User: Which surface does this 64-residue minibinder cover on its target, a peptide ABC transporter substrate-binding protein from Pseudomonadota?

Target: MRDIRESDWKVLRRLHPLALDRYCERTLGECVQIATGGAESAHARYLALYRLVQARDKTLGMAFDNPRRSTAIMTLISLARLDLLTASELDALSDETREAILRALEPLD

Starting binder: VSNHIPSSQELMFLNHLEYLRLRMDRRRAKYERSGSEEDRRRFERAEEAFYELLDWFKEEFGYV

This is the structural model for those sequences.
Amino acid sequence: MRDIRESDWKVLRRLHPLALDRYCERTLGECVQIATGGAESAHARYLALYRLVQARDKTLGMAFDNPRRSTAIMTLISLARLDLLTASELDALSDETREAILRALEPLD
Amino acid sequence: VSNHIPSSQELMFLNHLEYLRLRMDRRRAKYERSGSEEDRRRFERAEEAFYELLDWFKEEFGYV
Repeated sequence: MRDIRESDWKVLRRLHPLALDRYCERTLGECVQIATGGAESAHARYLALYRLVQARDKTLGMAFDNPRRSTAIMTLISLARLDLLTASELDALSDETREAILRALEPLD
Repeated sequence: VSNHIPSSQELMFLNHLEYLRLRMDRRRAKYERSGSEEDRRRFERAEEAFYELLDWFKEEFGYV
């Protein structure tokens, strides 16, 4: 897991902005649900929105910050764990890298 | 006490490491209760995965 194939690195570089946009779209959808939630007061919805954006921004920094070739496989695992990559996009990776990701994502049990 | 403050990337990888530790611990407990060969293999695979990632993490971020 120390070094990524150059072909897989190029795939990550292509997927990175797509995954980021998907993450942001998911977060914006959550924001809309909170902002328009009918059961809570406006003050409660305002505070919930603020806390959500702060929490999601921490995850964004952790998952998307400064990918390097030496950490690229771990970055791919993080994006896959967040459900930000499609099956066809995973198929664009080498078999070796795809299998490493799937092995890392095996369930706890 | 360490003077090193983990970066955002290190924290992401520590989260992965914690997931693998939890998987190893849960599979160990199941094997200890069942004694079955299948549970032993599942635990041993999880143990190998955890220590492989731990060793990689230590080398990548200079914790050795």

Advisor: Its two helices cover a helical patch around target M62, T71, M74 and R81, and reach loops bearing R2, R68 and the tail from E106 to D109. All structures and binding outcomes here are computed, not measured.

User: Taking that design as the baseline, does Y19L/E60K compromise binding?

Advisor: Yes, it is predicted to. In the baseline, binder Y19 lies against target R81 and L108, while binder E60 forms a salt bridge with target R68. Lysine could repel that arginine, but the mutant has no reliable model to show it.

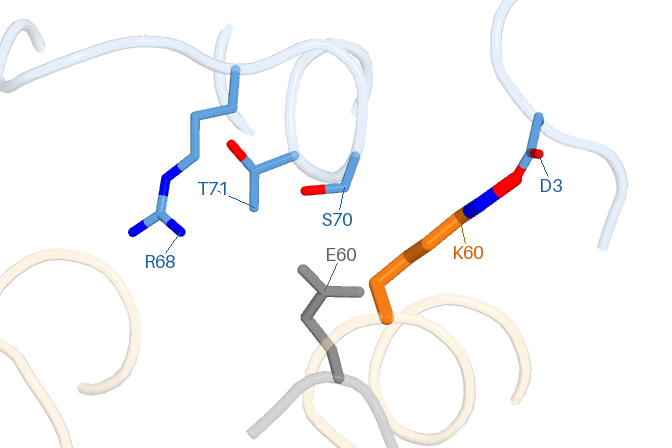
E60K, with the old side chain gray, the new one orange, and target R68, S70 and T71 blue. These views use one predicted model apiece and draw its polar contacts as dashes; some don't hold up in repeat predictions, and the text doesn't count them.

User: Would Q9R/F13Y/F61Q raise or lower binding?

Advisor: Lower it, the prediction says. Binder F13 rests on target T71 and M74, whereas binder Q9 and F61 only graze the surface. The mutant's placement is uncertain, and no single substitution can be blamed.

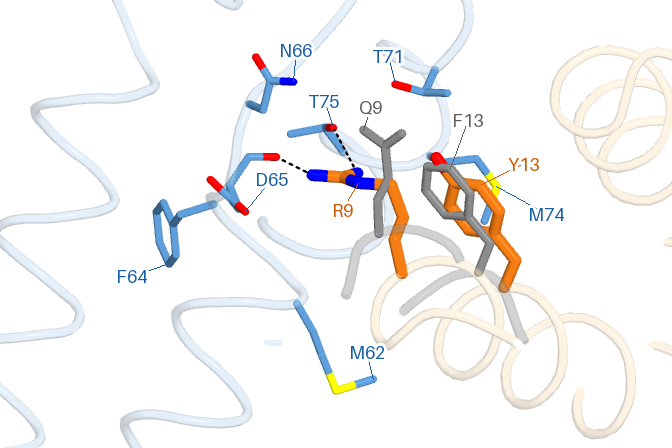
Q9R/F13Y with target D65, N66, T71 and M74.

User: Would N15H/Y19M/R23M be a gain or a loss?

Advisor: A predicted loss. Binder N15 hardly reaches target M62, but binder Y19 and R23 both hydrogen-bond to the backbone of the target's tail. Methionines cannot donate those bonds, a plausible cause, though the new contacts are unresolved.

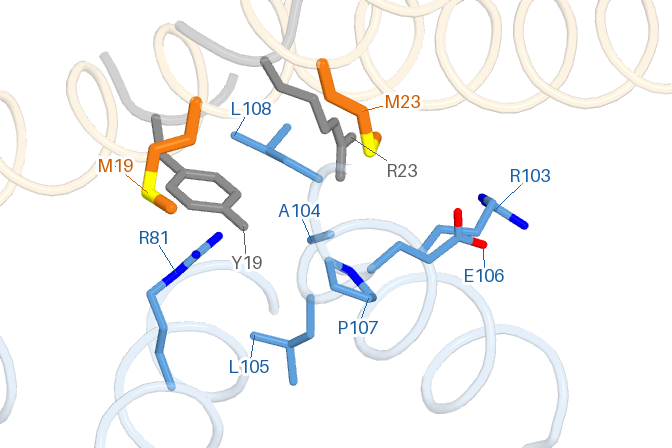
Y19M/R23M with target R81, E106 and L108.

User: Would you expect H16V/A49D to help the binder engage?

Advisor: Yes, it should help, and it becomes the baseline. On the first helix, valine keeps contact with target M74 and I77 but gives up histidine's hydrogen bonds to S78 and R81. On the second, aspartate forms a salt bridge with target R103 where alanine has no steady partner. That charge pair may drive the gain, but it is not tested alone.

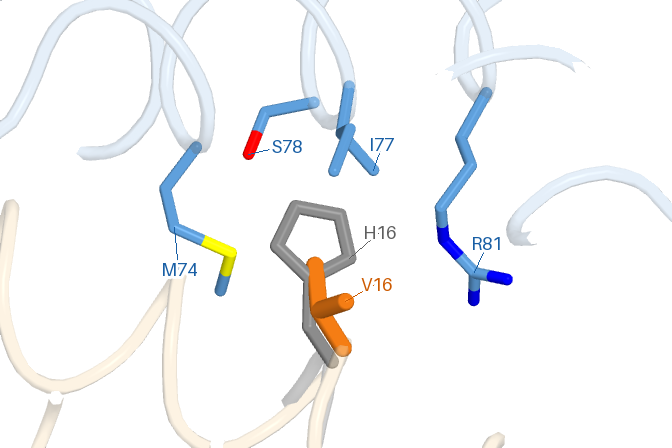
H16V with target M74, I77, S78 and R81.

User: Does N15G/W56Y compromise binding relative to this new baseline?

Advisor: Yes, modelled binding weakens. Binder W56 covers target M1, T71 and M74 and hydrogen-bonds to the S70 backbone, while binder N15 is peripheral. Tyrosine may cover less, and glycine may loosen the helix, but there is no dependable structure to check.

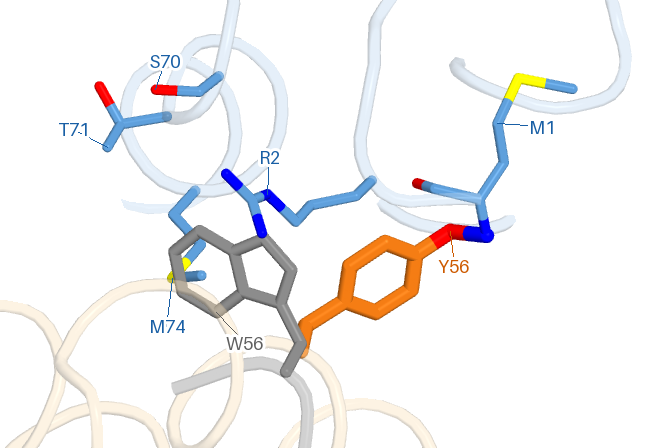
W56Y with target M1, S70, T71 and M74.

User: Would K30Y/E52F/L53E raise or lower binding?

Advisor: Neither; predicted binding is about the same, so the baseline stays. Binder Y30 gains contact with target D109, and binder F52 with target R2. Binder position 53 trades nonpolar contact with target M1 and M74 for a salt bridge to R2. The gains and losses may cancel.

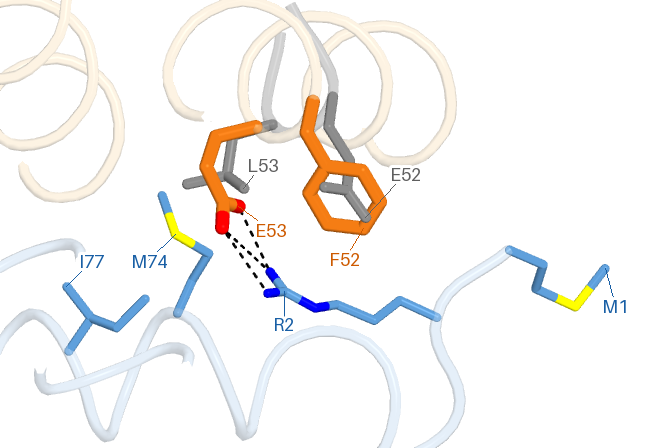
E52F/L53E with target M1, R2 and M74.

User: Is S8Y/Q9K a gain or a loss?

Advisor: A computed loss. Either side chain at binder position 8 meets target M62. Binder Q9 hydrogen-bonds to target R68 and touches T71, whereas lysine bonds to the target's D65 backbone instead. A positive charge may be less welcome than a neutral amide near that arginine.

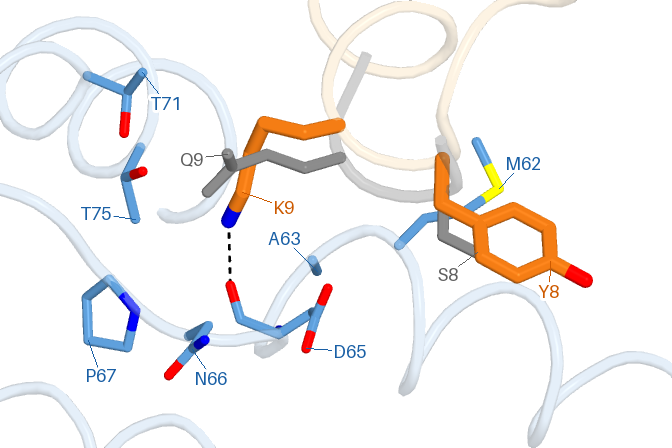
S8Y/Q9K with target M62, D65 and T71.

User: Should F13Q/E60S help engagement?

Advisor: No, it is expected to hinder it severely, and no clear binding arrangement emerges. Glutamine removes the ring lying over target T71 and M74, and serine removes the charge paired with target R68. Either could be costly.

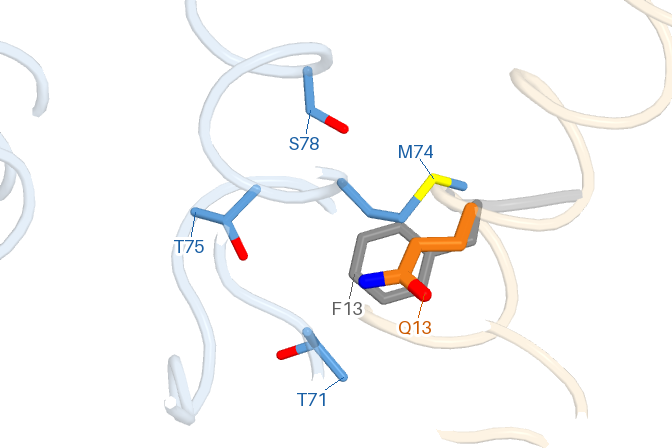
F13Q with target T71, M74 and T75.

User: Does R23I/E60K compromise binding?

Advisor: Yes, heavily, by prediction. Binder R23 hydrogen-bonds to the backbone of target R103 and E106, which isoleucine's side chain cannot do, and E60K reverses the charge facing target R68. The mutant cannot be placed reliably, perhaps because it loses holds at both ends of the interface.

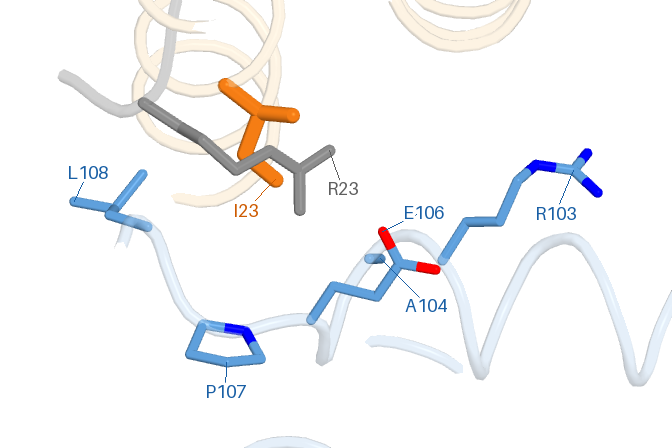
R23I with target R103, E106 and L108.

User: Would F13I/R23Y raise or lower binding?

Advisor: Lower it sharply, in the modelling, with the new contacts uncertain. Isoleucine may cover target T71 and M74 less well than a flat ring. Tyrosine's lone hydroxyl is probably a poor replacement for arginine, which can bond to several backbone carbonyls of the target's tail at once.

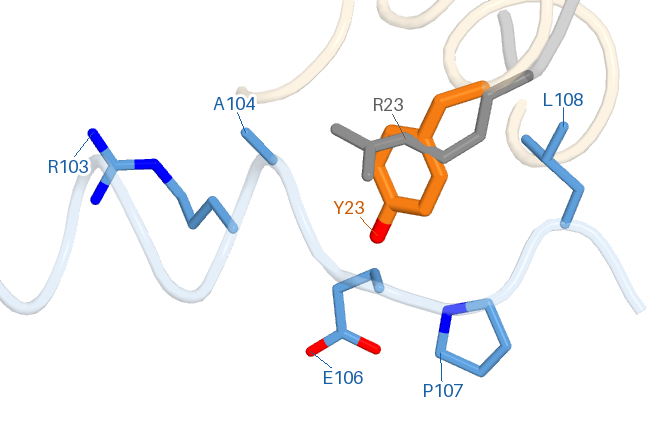
R23Y with target R103, E106, P107 and L108.

User: Would F13Y/V16A be a gain or a loss?

Advisor: A large predicted gain, and this is the new baseline. Tyrosine keeps the ring on target T71 and M74, while alanine retains target M74 and lets go of I77. Elsewhere, binder S8 shifts from target M62 to G61 and D65, hydrogen-bonding to the latter, and binder M12 and W56 lose target A63 and T71 respectively. The binder may settle differently, but these contacts do not readily explain so large a gain.

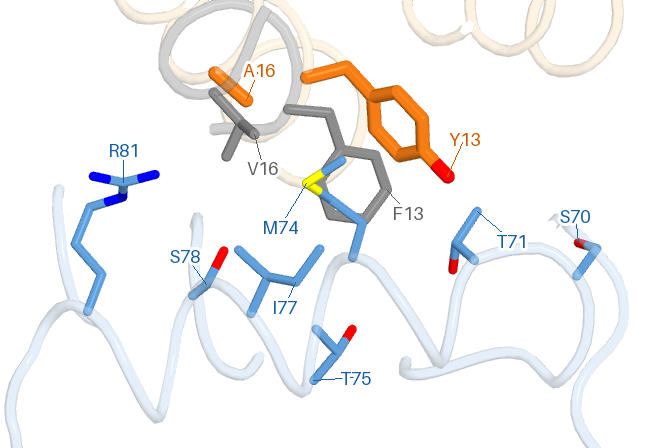
F13Y/V16A with target T71, M74 and I77.

User: Would you expect S8Y/R21L/D55E to help?

Advisor: No, modelled engagement seems unaffected, and the baseline stands. Binder Y8 adds contact with target M62 but loses serine's hydrogen bond to D65, and binder Q9 loses its bonds to target N66 and R68. Binder positions 21 and 55 have little or no target contact either way.

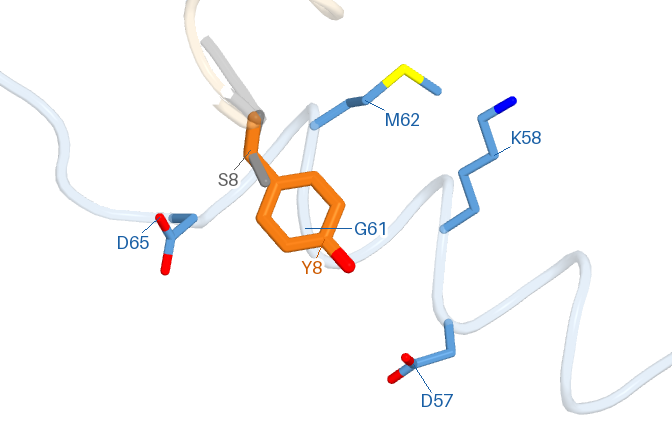
S8Y with target G61, M62 and D65.

User: Does Y19V/W56Y compromise binding?

Advisor: Yes, predicted binding falls steeply, leaving no trustworthy complex. Valine lacks the reach of binder Y19 across target R81 and L108, and the hydroxyl that bonds to the E106 backbone. Binder W56 spans target R2, I73 and M74, so shrinking both aromatics probably leaves gaps.

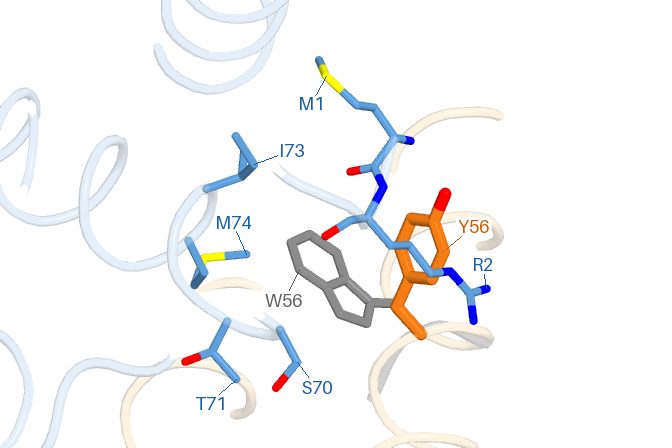
W56Y laid onto the earlier design's pose, with target R2, I73 and M74.

User: Would N15D/A16Q raise or lower binding?

Advisor: It is expected to lower it greatly. Yet binder Q16 keeps target M74 and adds hydrogen bonds to R81 and the A104 backbone, and binder R45 gains contact with target R103. Binder position 15 only skims target M62, before and after. The contacts do not explain the drop.

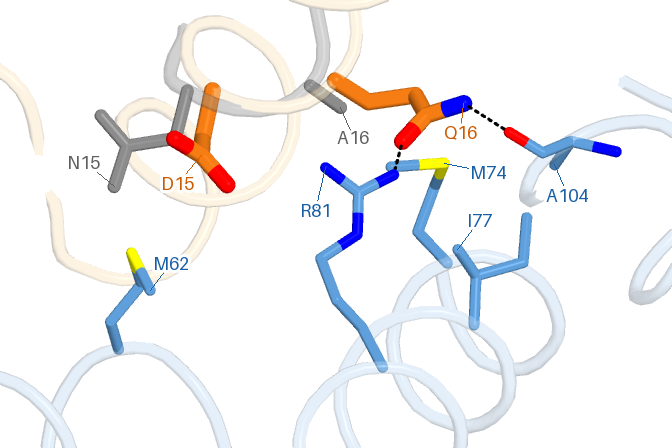
N15D/A16Q with target M62, M74, R81 and A104.

User: Is S8Y/D25N a gain or a loss?

Advisor: Neither one, as computed, so it is not carried forward. Tyrosine again exchanges the hydrogen bond to target D65 for contact with M62, possibly an even trade. Binder position 25 stays off the interface, and binder R45 picks up target R103.

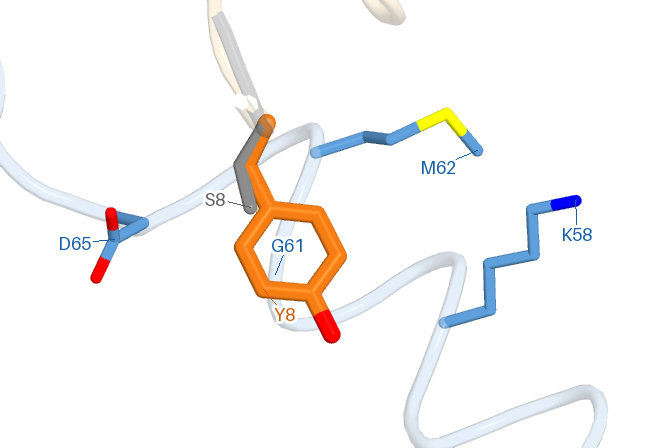
S8Y with target K58, G61, M62 and D65.

User: Should L11E/Y19R help the binder engage?

Advisor: No, it is predicted to hinder it badly. Glutamate puts a charge where binder L11 meets the nonpolar target M62, and arginine brings a positive charge toward target R81. Both are plausible mismatches, although the mutant's bound geometry is unclear.

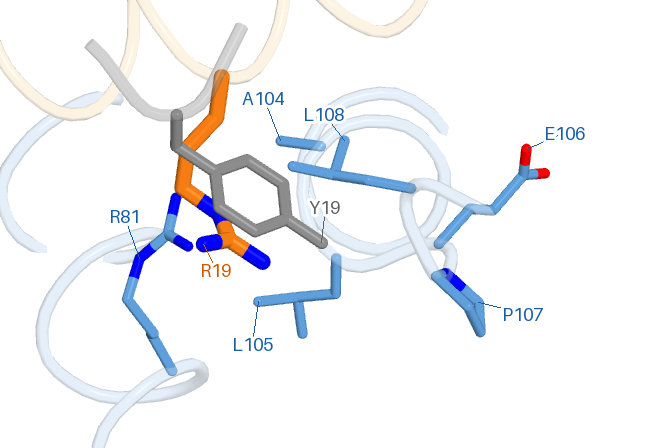
Y19R with target R81, E106 and L108.

User: Does Q9K/Y13Q/R26P compromise binding?

Advisor: Yes, the computed loss is large, with no credible placement. Binder Q9 hydrogen-bonds to target N66, R68 and T71, binder Y13 covers target T71 and M74, and binder R26 leans on target L108. All these contacts are at risk, and proline may also disrupt the first helix.

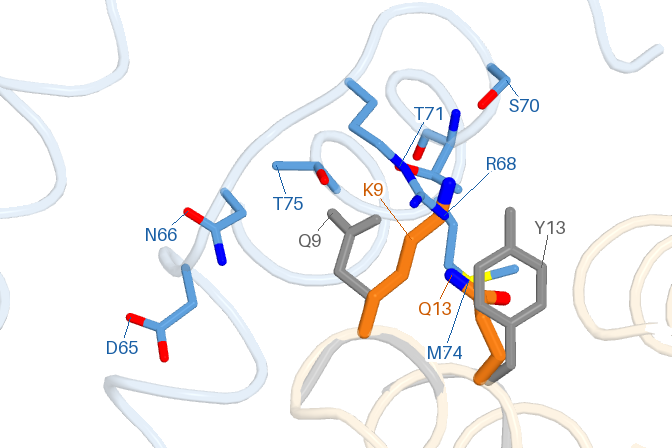
Q9K/Y13Q laid onto the earlier design's pose, with target N66, R68, T71 and M74.

User: Would P6F/Y13F/A16Q raise or lower binding?

Advisor: Raise it, by prediction, making this the baseline. Binder Q16 adds hydrogen bonds to target R81 and the A104 backbone, F13 keeps the ring contacts, and binder loop position 6 still has no steady partner. Binder Q9 now rests against target R68 instead of bonding to it, and binder S8 leaves target G61. Since A16Q also appears in the much weaker N15D/A16Q prediction, that drop may reflect N15D or the different neighbor at position 13.

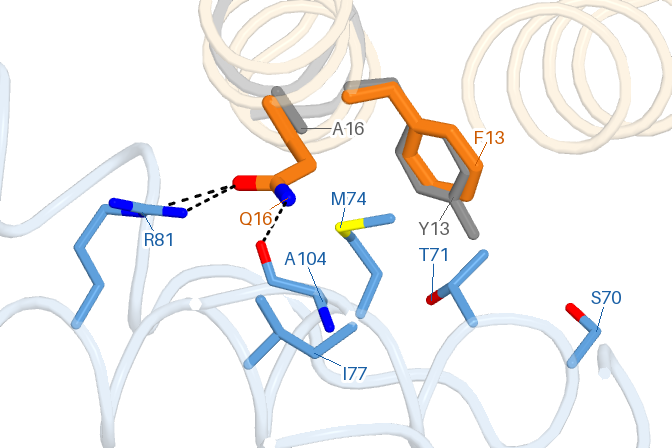
Y13F/A16Q with target T71, M74, R81 and A104.

User: Would S8N/M12Y/E60H be a gain or a loss?

Advisor: A large predicted loss, with no settled arrangement. Binder M12 nestles among target M62, M74, T75 and S78, where a rigid tyrosine may not fit. Histidine probably forfeits the salt bridge to target R68, and asparagine may disturb serine's bond to target D65.

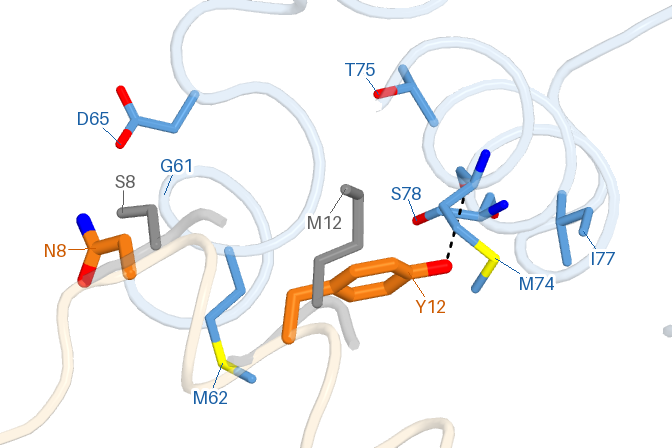
S8N/M12Y with target M62, D65, M74 and S78.

User: Which design comes out best overall?

Advisor: The one carrying P6F/H16Q/A49D relative to the start. It is predicted to bind far better than the starting binder, and its interface is modelled with confidence.

Final binder: VSNHIFSSQELMFLNQLEYLRLRMDRRRAKYERSGSEEDRRRFERAEEDFYELLDWFKEEFGYV

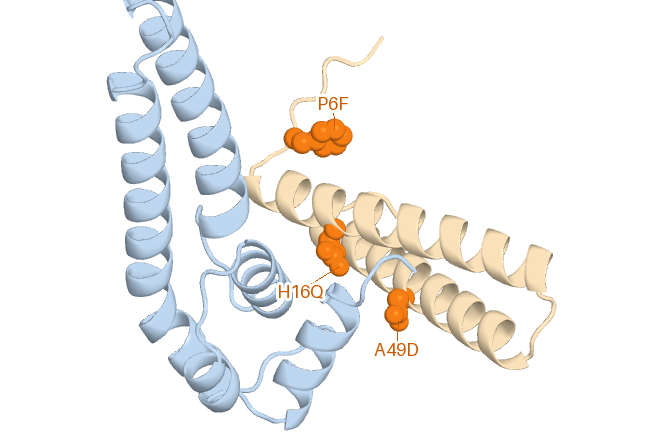
The whole final complex, with the target pale blue, the binder pale orange and the P6F/H16Q/A49D side chains as orange spheres.

User: What does this target want from a binder?

Advisor: The predictions favor nonpolar cover around target M74, supplied by binder M12, W56 and either phenylalanine or tyrosine at 13. Binder position 16 accepts several side chains, with glutamine reaching target R81 and A104 in the best design. Along the target's tail, they favor binder Y19 and R23, which both lie against target L108 and donate hydrogen bonds to the backbone. Around the edge, they favor acids at binder 49 and 60, facing target R103 and R68, and a neutral glutamine at binder 9.

They disfavor losing the ring at binder 13, replacing Y19 or R23, shrinking W56, and removing or reversing the charge at 60. Every mutant combines substitutions, so these preferences are inferred from the overall pattern.